# Side-chain recognition between a nanobody and the NURF301 bromodomain

Target, the bromodomain of the Drosophila melanogaster nucleosome-remodeling factor subunit NURF301: KLTSNDVEELKNLIKQMQLHKSAWPFMEPVDPKEAPDYYKVIKEPMDLKRMEIKLESNTYTKLSEFIGDMTKIFDNCRYYNPKESSFYKCAEALESYFVQKIKNF

Starting binder, a nanobody (VHH) of 118 residues: EVQLVESGGGLVQPGGSLRLSCAASGFLFAMYYMSWVRQAPGKGLEWIGRIDNDGSTDYNPSLKSLVTISRDNSKNTLYLQMNSLRAEDTATYYCARYFTGGPEPLYWGQGTTVTVSS

A model of the two together, with the target as the first chain:
Amino acid sequence: KLTSNDVEELKNLIKQMQLHKSAWPFMEPVDPKEAPDYYKVIKEPMDLKRMEIKLESNTYTKLSEFIGDMTKIFDNCRYYNPKESSFYKCAEALESYFVQKIKNF
Amino acid sequence: EVQLVESGGGLVQPGGSLRLSCAASGFLFAMYYMSWVRQAPGKGLEWIGRIDNDGSTDYNPSLKSLVTISRDNSKNTLYLQMNSLRAEDTATYYCARYFTGGPEPLYWGQGTTVTVSS
């Protein structure tokens, strides 16, 4: 149910997310050299680059799929990282930003 | 401070029906996929199903004929309708935000107990 205008607005939202100061942990797939057990623990990885690619290739057919992938980014981070970590805090901040941007979409 | 509070459990006779409710607060409920899970005495967690933010559902195939998940985003409430209940459906039923990254939900409630007994 996504129109061409909806897709363009979501593309703009992804760019805004990528510019947010708390987005740096989520810009690209987690590097297994930096977190060797990550892909054994996290069953459905997601990141902003992959979401951008999916959006540009018209992979999302409805808004709920886009939101689902976005929340996956934050929940994976909160599952993998300790609550006190800077990564966890980044997920909290970026999720708050996302919620503000998407709630009236 | 995500909060999920289940209600509607109790004693029901075999063949009966029961509707469970889950009140959600502390997050924008309408944005998130939700799920129900249950745990029978002495057993592990069993996934019941998921409902996305637009109301589309996906169910555990073994339970699909017995359950219906619905949501009312305007009331921040998730529902589980159960029909044709059997003794083996006796369990604690939990409302959860959907999460596939690990074996347990990240955010789930205290549960409501359903006992199916004559």

The site was largely helical. It combined nonpolar target residues such as Ile67, Val99 and Ile102 with a more polar stretch from Thr71 to Tyr79, and took in the loop residues Ile42 to Glu44 and Lys62. Both chains are numbered sequentially, without an antibody numbering scheme.

All structures and binding outcomes were predicted in silico from a model of the interface, and none was measured. Each mutant was compared with its parent, the best design up to that point.

## 1. p.Tyr33Asn

Following p.Tyr33Asn, the complex was predicted to be more stable. In CDR1, tyrosine had packed against target Ser64 and Gly68 and hydrogen-bonded to the Ser64 backbone, whereas asparagine only grazed them. Elsewhere, binder Asp54 gained a salt bridge to target Lys1, and binder Gly101 a backbone-to-backbone hydrogen bond with target Lys43. The smaller residue may have let the other loops settle. This mutant became the parent.

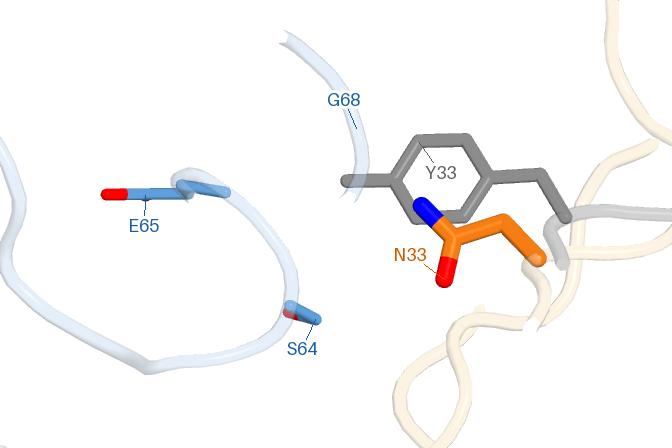
p.Tyr33Asn beside target Ser64, Glu65 and Gly68, with the old side chain gray, the new one orange and target residues blue. Here and below, any dashes link polar atoms that lie close in one sampled model; a bond that most other predictions lack is treated as absent in the text.

## 2. p.Met31Val

For binding to the target, p.Met31Val was computed to be strongly unfavorable. The CDR1 methionine had rested on target Phe98, Val99 and Ile102, and the mutant could not be placed reliably. In this parent, the shorter valine may have been unable to reach that nonpolar patch.

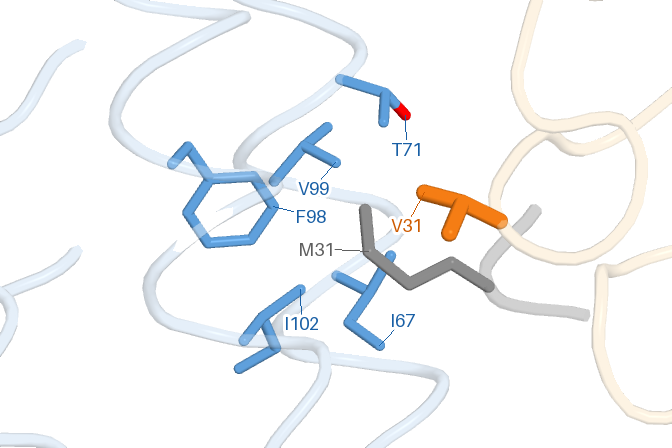
p.Met31Val with target Ile67, Phe98, Val99 and Ile102.

## 3. p.Asn53Pro

Modelling p.Asn53Pro suggested much poorer binding. The CDR2 asparagine had lain against target Ser64, and no dependable complex emerged with proline. Because proline restricts the backbone and lacks an amide hydrogen, it may have distorted the loop.

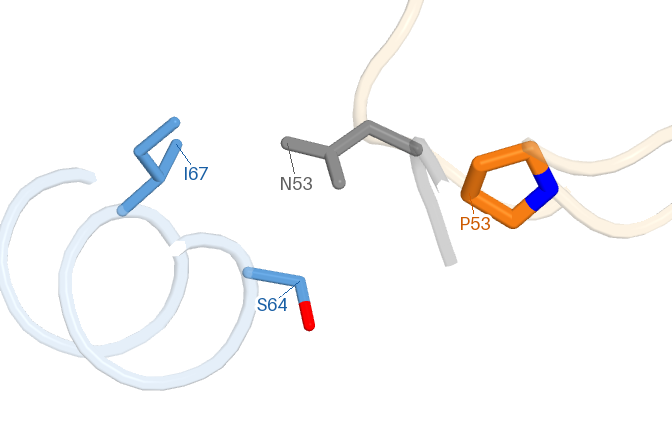
p.Asn53Pro near target Ser64 and Ile67.

## 4. p.Tyr32His

Against the parent, p.Tyr32His was predicted to give a far poorer binder. The CDR1 tyrosine had packed against target Thr71 and hydrogen-bonded to target Glu95. The mutant's placement was uncertain, but the shorter histidine probably could not span both partners.

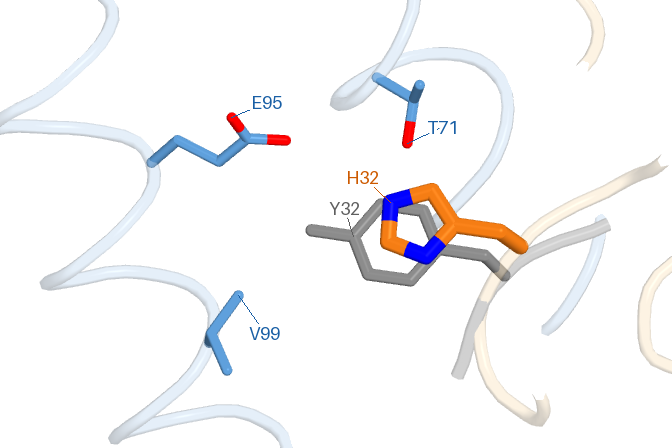
p.Tyr32His with target Thr71, Glu95 and Val99.

## 5. p.Leu106Glu

After p.Leu106Glu, the modelled complex was much less stable. The CDR3 leucine had lain across target Asp75 and Tyr79, and no convincing arrangement was found with glutamate. A carboxylate would plausibly both forfeit nonpolar packing and repel the aspartate.

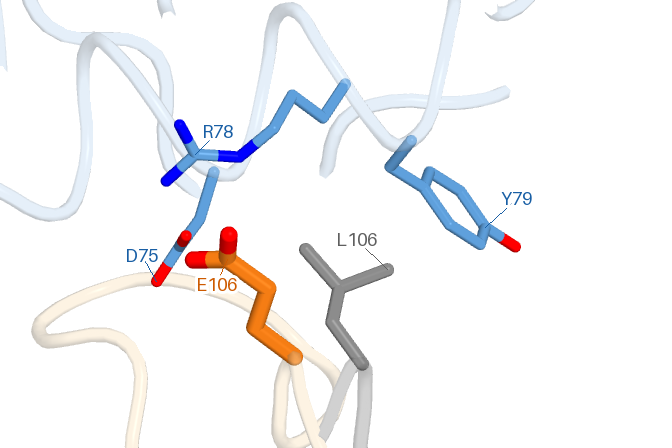
p.Leu106Glu laid onto the parent's pose, beside target Asp75, Arg78 and Tyr79.

## 6. p.Thr100Asp + p.Leu106Tyr

The pair p.Thr100Asp + p.Leu106Tyr was predicted to be highly unfavorable. In CDR3, Thr100 had hydrogen-bonded to target Glu44, while Leu106 had covered target Asp75 and Tyr79. The mutant had no well-defined binding mode. Repulsion from the glutamate or crowding by the new ring could have been responsible, but the replacements were not separated.

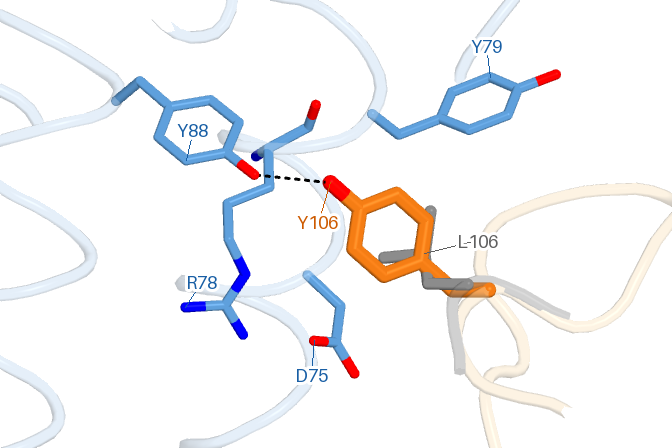
p.Leu106Tyr with target Asp75, Arg78, Tyr79 and Tyr88.

## 7. p.Met31Tyr + p.Leu106Glu

Calculations on p.Met31Tyr + p.Leu106Glu suggested far weaker binding. The methionine had engaged target Phe98, Val99 and Ile102, and the leucine target Asp75 and Tyr79. No trustworthy geometry remained. Since the glutamate had been very damaging alone, the tyrosine's share could not be judged.

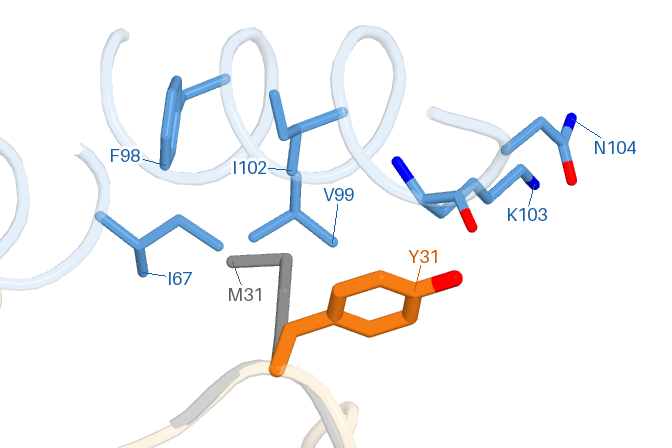
p.Met31Tyr laid onto the parent's pose, near target Ile67, Phe98, Val99 and Ile102.

## 8. p.Tyr98Glu + p.Phe99Tyr

Relative to the parent, p.Tyr98Glu + p.Phe99Tyr was predicted to make a better binder. CDR3 residue 98 only brushed target Asp75, before and after. Binder Tyr99 kept the phenylalanine's packing against target Asp75 and Tyr79 and added packing and a hydrogen bond with target Asn76. Binder Asn33 also gained a hydrogen bond to the target Ser64 backbone, while binder Arg97 lost its salt bridge to target Asp75.

A hydroxyl that found a polar partner without sacrificing the ring was a plausible source of the gain, although neither replacement was tested alone. Both were carried forward.

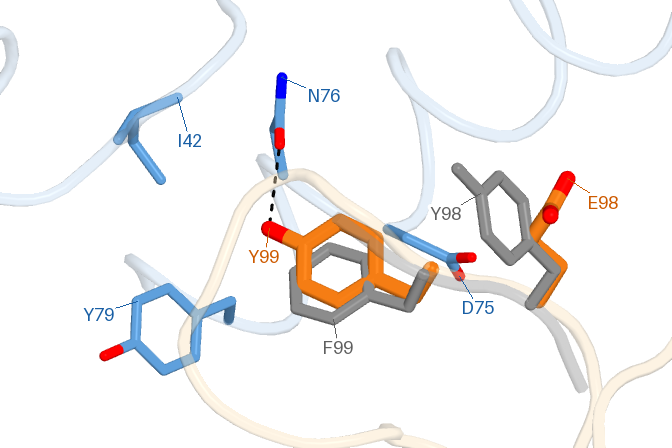
p.Tyr98Glu + p.Phe99Tyr with target Ile42, Asp75, Asn76 and Tyr79.

## 9. p.Tyr32Trp + p.Asn33Ser

Following p.Tyr32Trp + p.Asn33Ser, the computed stability of the complex fell sharply. Binder Tyr32 had hydrogen-bonded to target Glu95, and binder Asn33 to the target Ser64 backbone. The mutant's orientation was unresolved. Tryptophan is bulkier and lacks the hydroxyl, and serine has a shorter reach than asparagine, so either bond could have suffered.

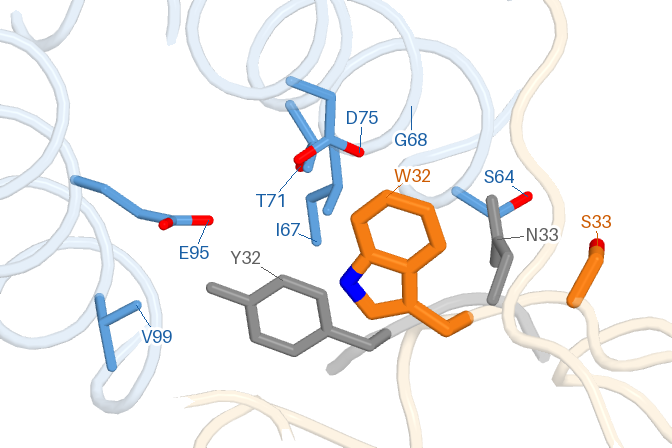
p.Tyr32Trp + p.Asn33Ser with target Ser64, Gly68, Thr71 and Glu95.

## 10. p.Met31Tyr

On its own, p.Met31Tyr was computed to be strongly unfavorable. Methionine in this parent had packed against target Ile67 and Ile102, whereas tyrosine lay against target Leu63, Ser64 and Ile67. Binder Tyr32 traded its hydrogen bond to target Glu95 for one to target Thr71 and gained packing with target Ile67.

Binder Arg97 regained its salt bridge to target Asp75, but binder Asn33 lost its hydrogen bond and binder Asp52 its salt bridge to target Lys62. The ring appeared to fit only by shifting the wider interface.

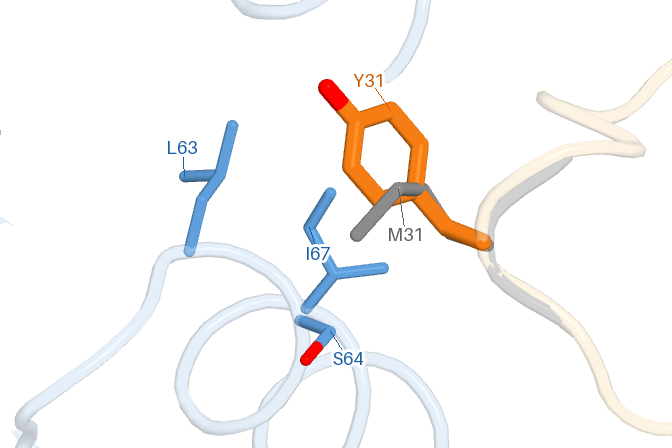
p.Met31Tyr with the parent laid onto the new pose, beside target Leu63, Ser64 and Ile67.

## 11. p.Asn53Asp + p.Tyr99Leu

Modelling p.Asn53Asp + p.Tyr99Leu pointed to much poorer binding. Binder Asn53 had only skimmed target Leu63, Ser64 and Ile67, whereas binder Tyr99 had engaged target Asp75, Asn76 and Tyr79. No reliable complex was obtained. Loss of the ring and its hydrogen bond was a likely cause, though the added charge could have contributed.

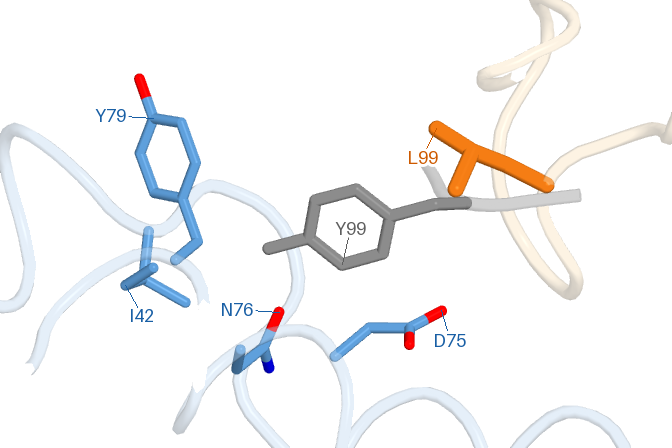
p.Tyr99Leu with target Ile42, Asp75, Asn76 and Tyr79.

## 12. p.Asn33His

Compared with the parent, p.Asn33His was expected to leave a far weaker binder. Asparagine had hydrogen-bonded to the target Ser64 backbone, and the histidine mutant could not be positioned with confidence. Size alone was no explanation, since the larger tyrosine had made such a bond in the starting design. Hydrogen-bond geometry may have mattered more.

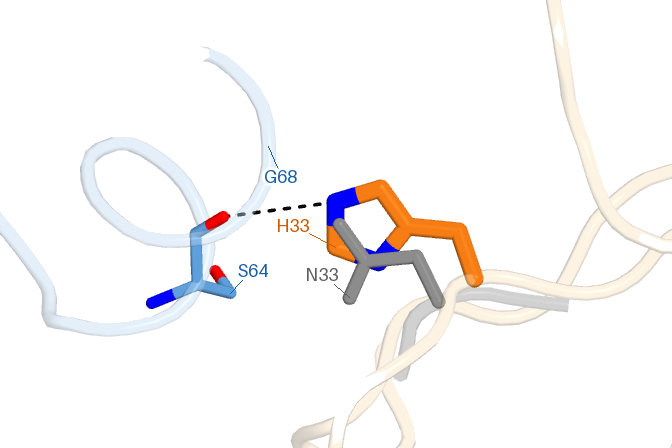
p.Asn33His near target Ser64 and Gly68.

## 13. p.Met31Phe

With p.Met31Phe, the complex was predicted to be much less stable. Phenylalanine kept methionine's packing against target Ile67 but lost that against Ile102. Binder Asp54 and Arg97 gained salt bridges to target Lys62 and Asp75, respectively, yet binder Asn33 and Asp52 both lost hydrogen bonds to target Ser64. As with tyrosine, a ring here seemed to unsettle neighboring contacts.

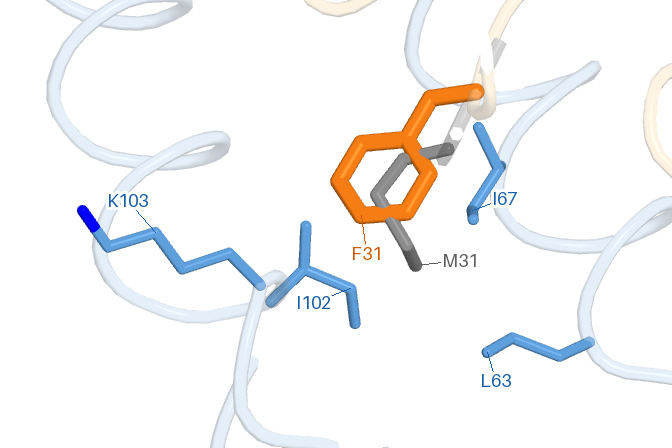
p.Met31Phe with target Leu63, Ile67, Ile102 and Lys103.

## 14. p.Asn53Ser + p.Tyr107Phe

Together, p.Asn53Ser + p.Tyr107Phe had essentially no effect on predicted binding. Serine, like asparagine, made only glancing contact with target Ser64. In CDR3, phenylalanine replaced the tyrosine's hydrogen bond to target Arg78 with packing against the same residue, possibly an even exchange. The parent was retained.

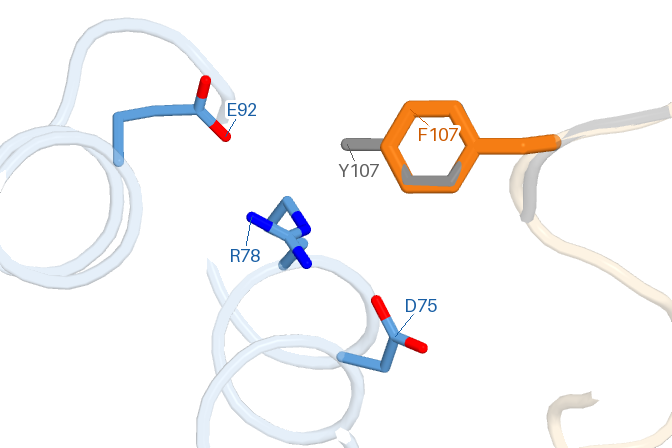
p.Tyr107Phe with target Asp75, Arg78 and Glu92.

## 15. p.Gly102Asp

Calculations on p.Gly102Asp suggested far poorer binding. The CDR3 glycine had made little contact with target Lys43 and Tyr79, and the mutant had no credible placement. Those contacts did not explain the loss, though the loop may have needed glycine's flexibility or lacked room for a charged side chain.

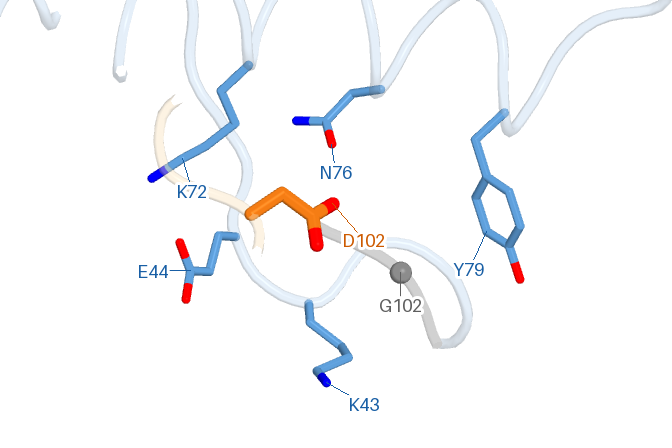
p.Gly102Asp laid onto the parent's pose, near target Lys43, Glu44 and Tyr79.

## 16. p.Tyr32Phe + p.Tyr99Met

Against the parent, p.Tyr32Phe + p.Tyr99Met was predicted to yield a much poorer binder. The two tyrosines had hydrogen-bonded to target Glu95 and Asn76, respectively, and without them the binding mode was indeterminate. Both hydroxyls and one ring were removed at once, so the damage could not be apportioned.

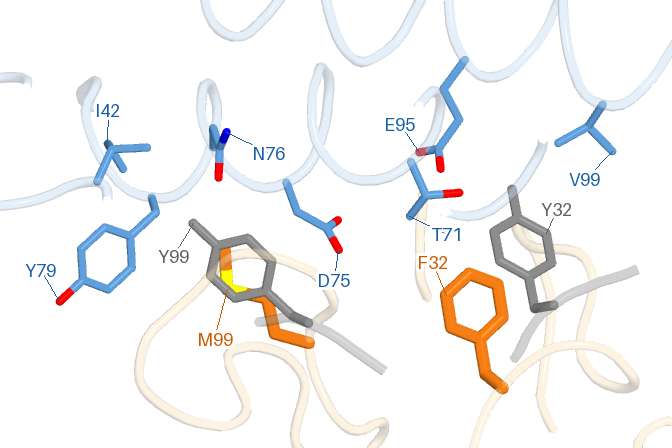
p.Tyr32Phe + p.Tyr99Met with target Thr71, Asn76, Tyr79 and Glu95.

## 17. p.Met31Val

Following p.Met31Val, the modelled complex was far more stable. Valine preserved methionine's packing against target Ile67 and Ile102 and added target Lys103. This mutant became the parent.

The same replacement had been strongly unfavorable in mutant 2, before p.Tyr98Glu + p.Phe99Tyr, when methionine lay against target Phe98, Val99 and Ile102. The CDR3 changes may have reseated CDR1 where a compact, branched side chain fitted well.

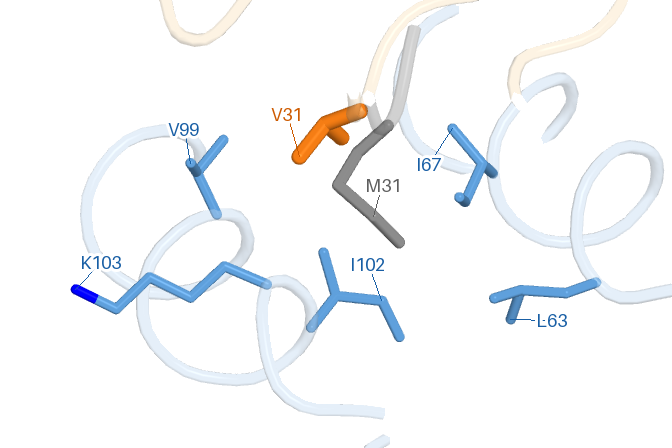
p.Met31Val with target Ile67, Val99, Ile102 and Lys103.

## 18. p.Tyr99His

At this interface, p.Tyr99His was computed to be highly unfavorable. Tyrosine had packed against target Asp75, Asn76 and Tyr79 and hydrogen-bonded to the asparagine. No secure fit was found for the mutant, perhaps because the smaller, more polar ring could not supply both the packing and the reach.

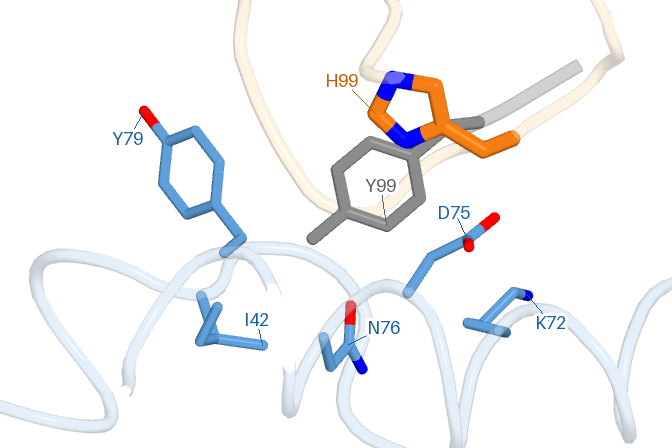
p.Tyr99His with target Lys72, Asp75, Asn76 and Tyr79.

## 19. p.Pro103Ala

Modelling p.Pro103Ala suggested roughly unchanged binding. The CDR3 proline had rested against target Tyr79, whereas alanine hydrogen-bonded to it through the binder backbone. One contact apparently offset the other, and the parent was kept.

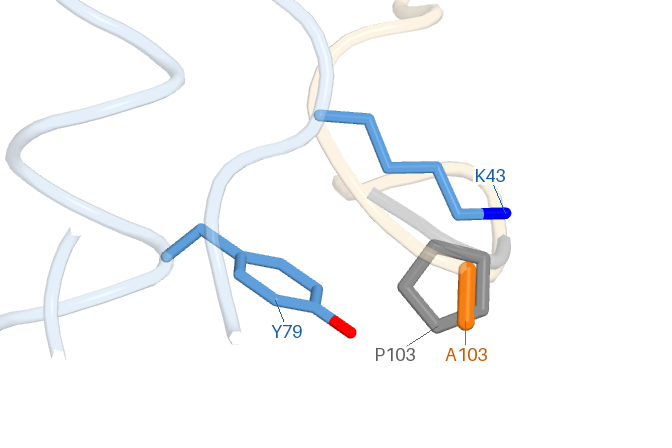
p.Pro103Ala near target Lys43 and Tyr79.

## The resulting design and the target's preferences

The best design was mutant 17, which carried p.Met31Val + p.Tyr33Asn + p.Tyr98Glu + p.Phe99Tyr. It was predicted to bind far better than the starting nanobody, through a confidently modelled interface.

Final sequence: EVQLVESGGGLVQPGGSLRLSCAASGFLFAVYNMSWVRQAPGKGLEWIGRIDNDGSTDYNPSLKSLVTISRDNSKNTLYLQMNSLRAEDTATYYCAREYTGGPEPLYWGQGTTVTVSS

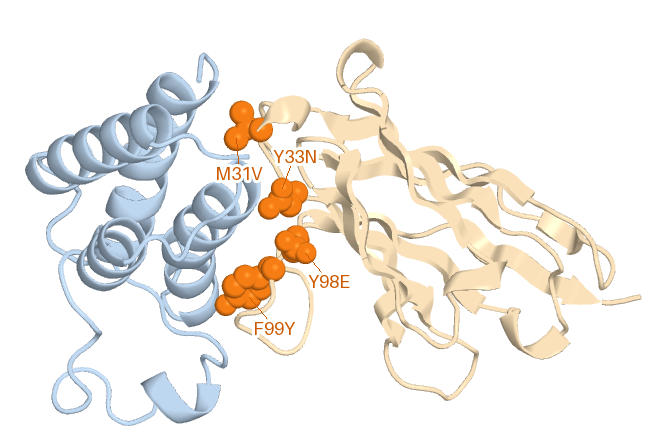
The whole final complex, with the target pale blue, the binder pale orange and side chains that differ from the start as orange spheres.

In CDR1, the predictions favored aliphatic side chains against the target's nonpolar patch, with Leu28 on target Val99 and Lys103, and Val31 on target Ile67, Ile102 and Lys103. Valine was preferred only in the binder carrying Glu98 and Tyr99. Beside it, the favored residues were tyrosine at 32, reaching target Glu95, and asparagine at 33, bonded to the target Ser64 backbone. In CDR2, Asp52 and Ser56 held target Lys62 but were never varied.

In CDR3, the predictions favored tyrosine at 99 and leucine at 106 over target Asp75 and Tyr79, with the tyrosine also bonded to target Asn76. Binder Thr100 and Gly101 hydrogen-bonded to the target loop at Glu44 and Lys43. The binder tolerated alanine at 103, and serine at 53 together with phenylalanine at 107.

The predictions argued against phenylalanine or tyrosine at binder position 31, histidine at 32, 33 or 99, proline at 53, aspartate at 102 and glutamate at 106. Overall, they favored compact nonpolar packing flanked by hydrogen-bonding groups of suitable reach, with each replacement judged in the parent that would carry it.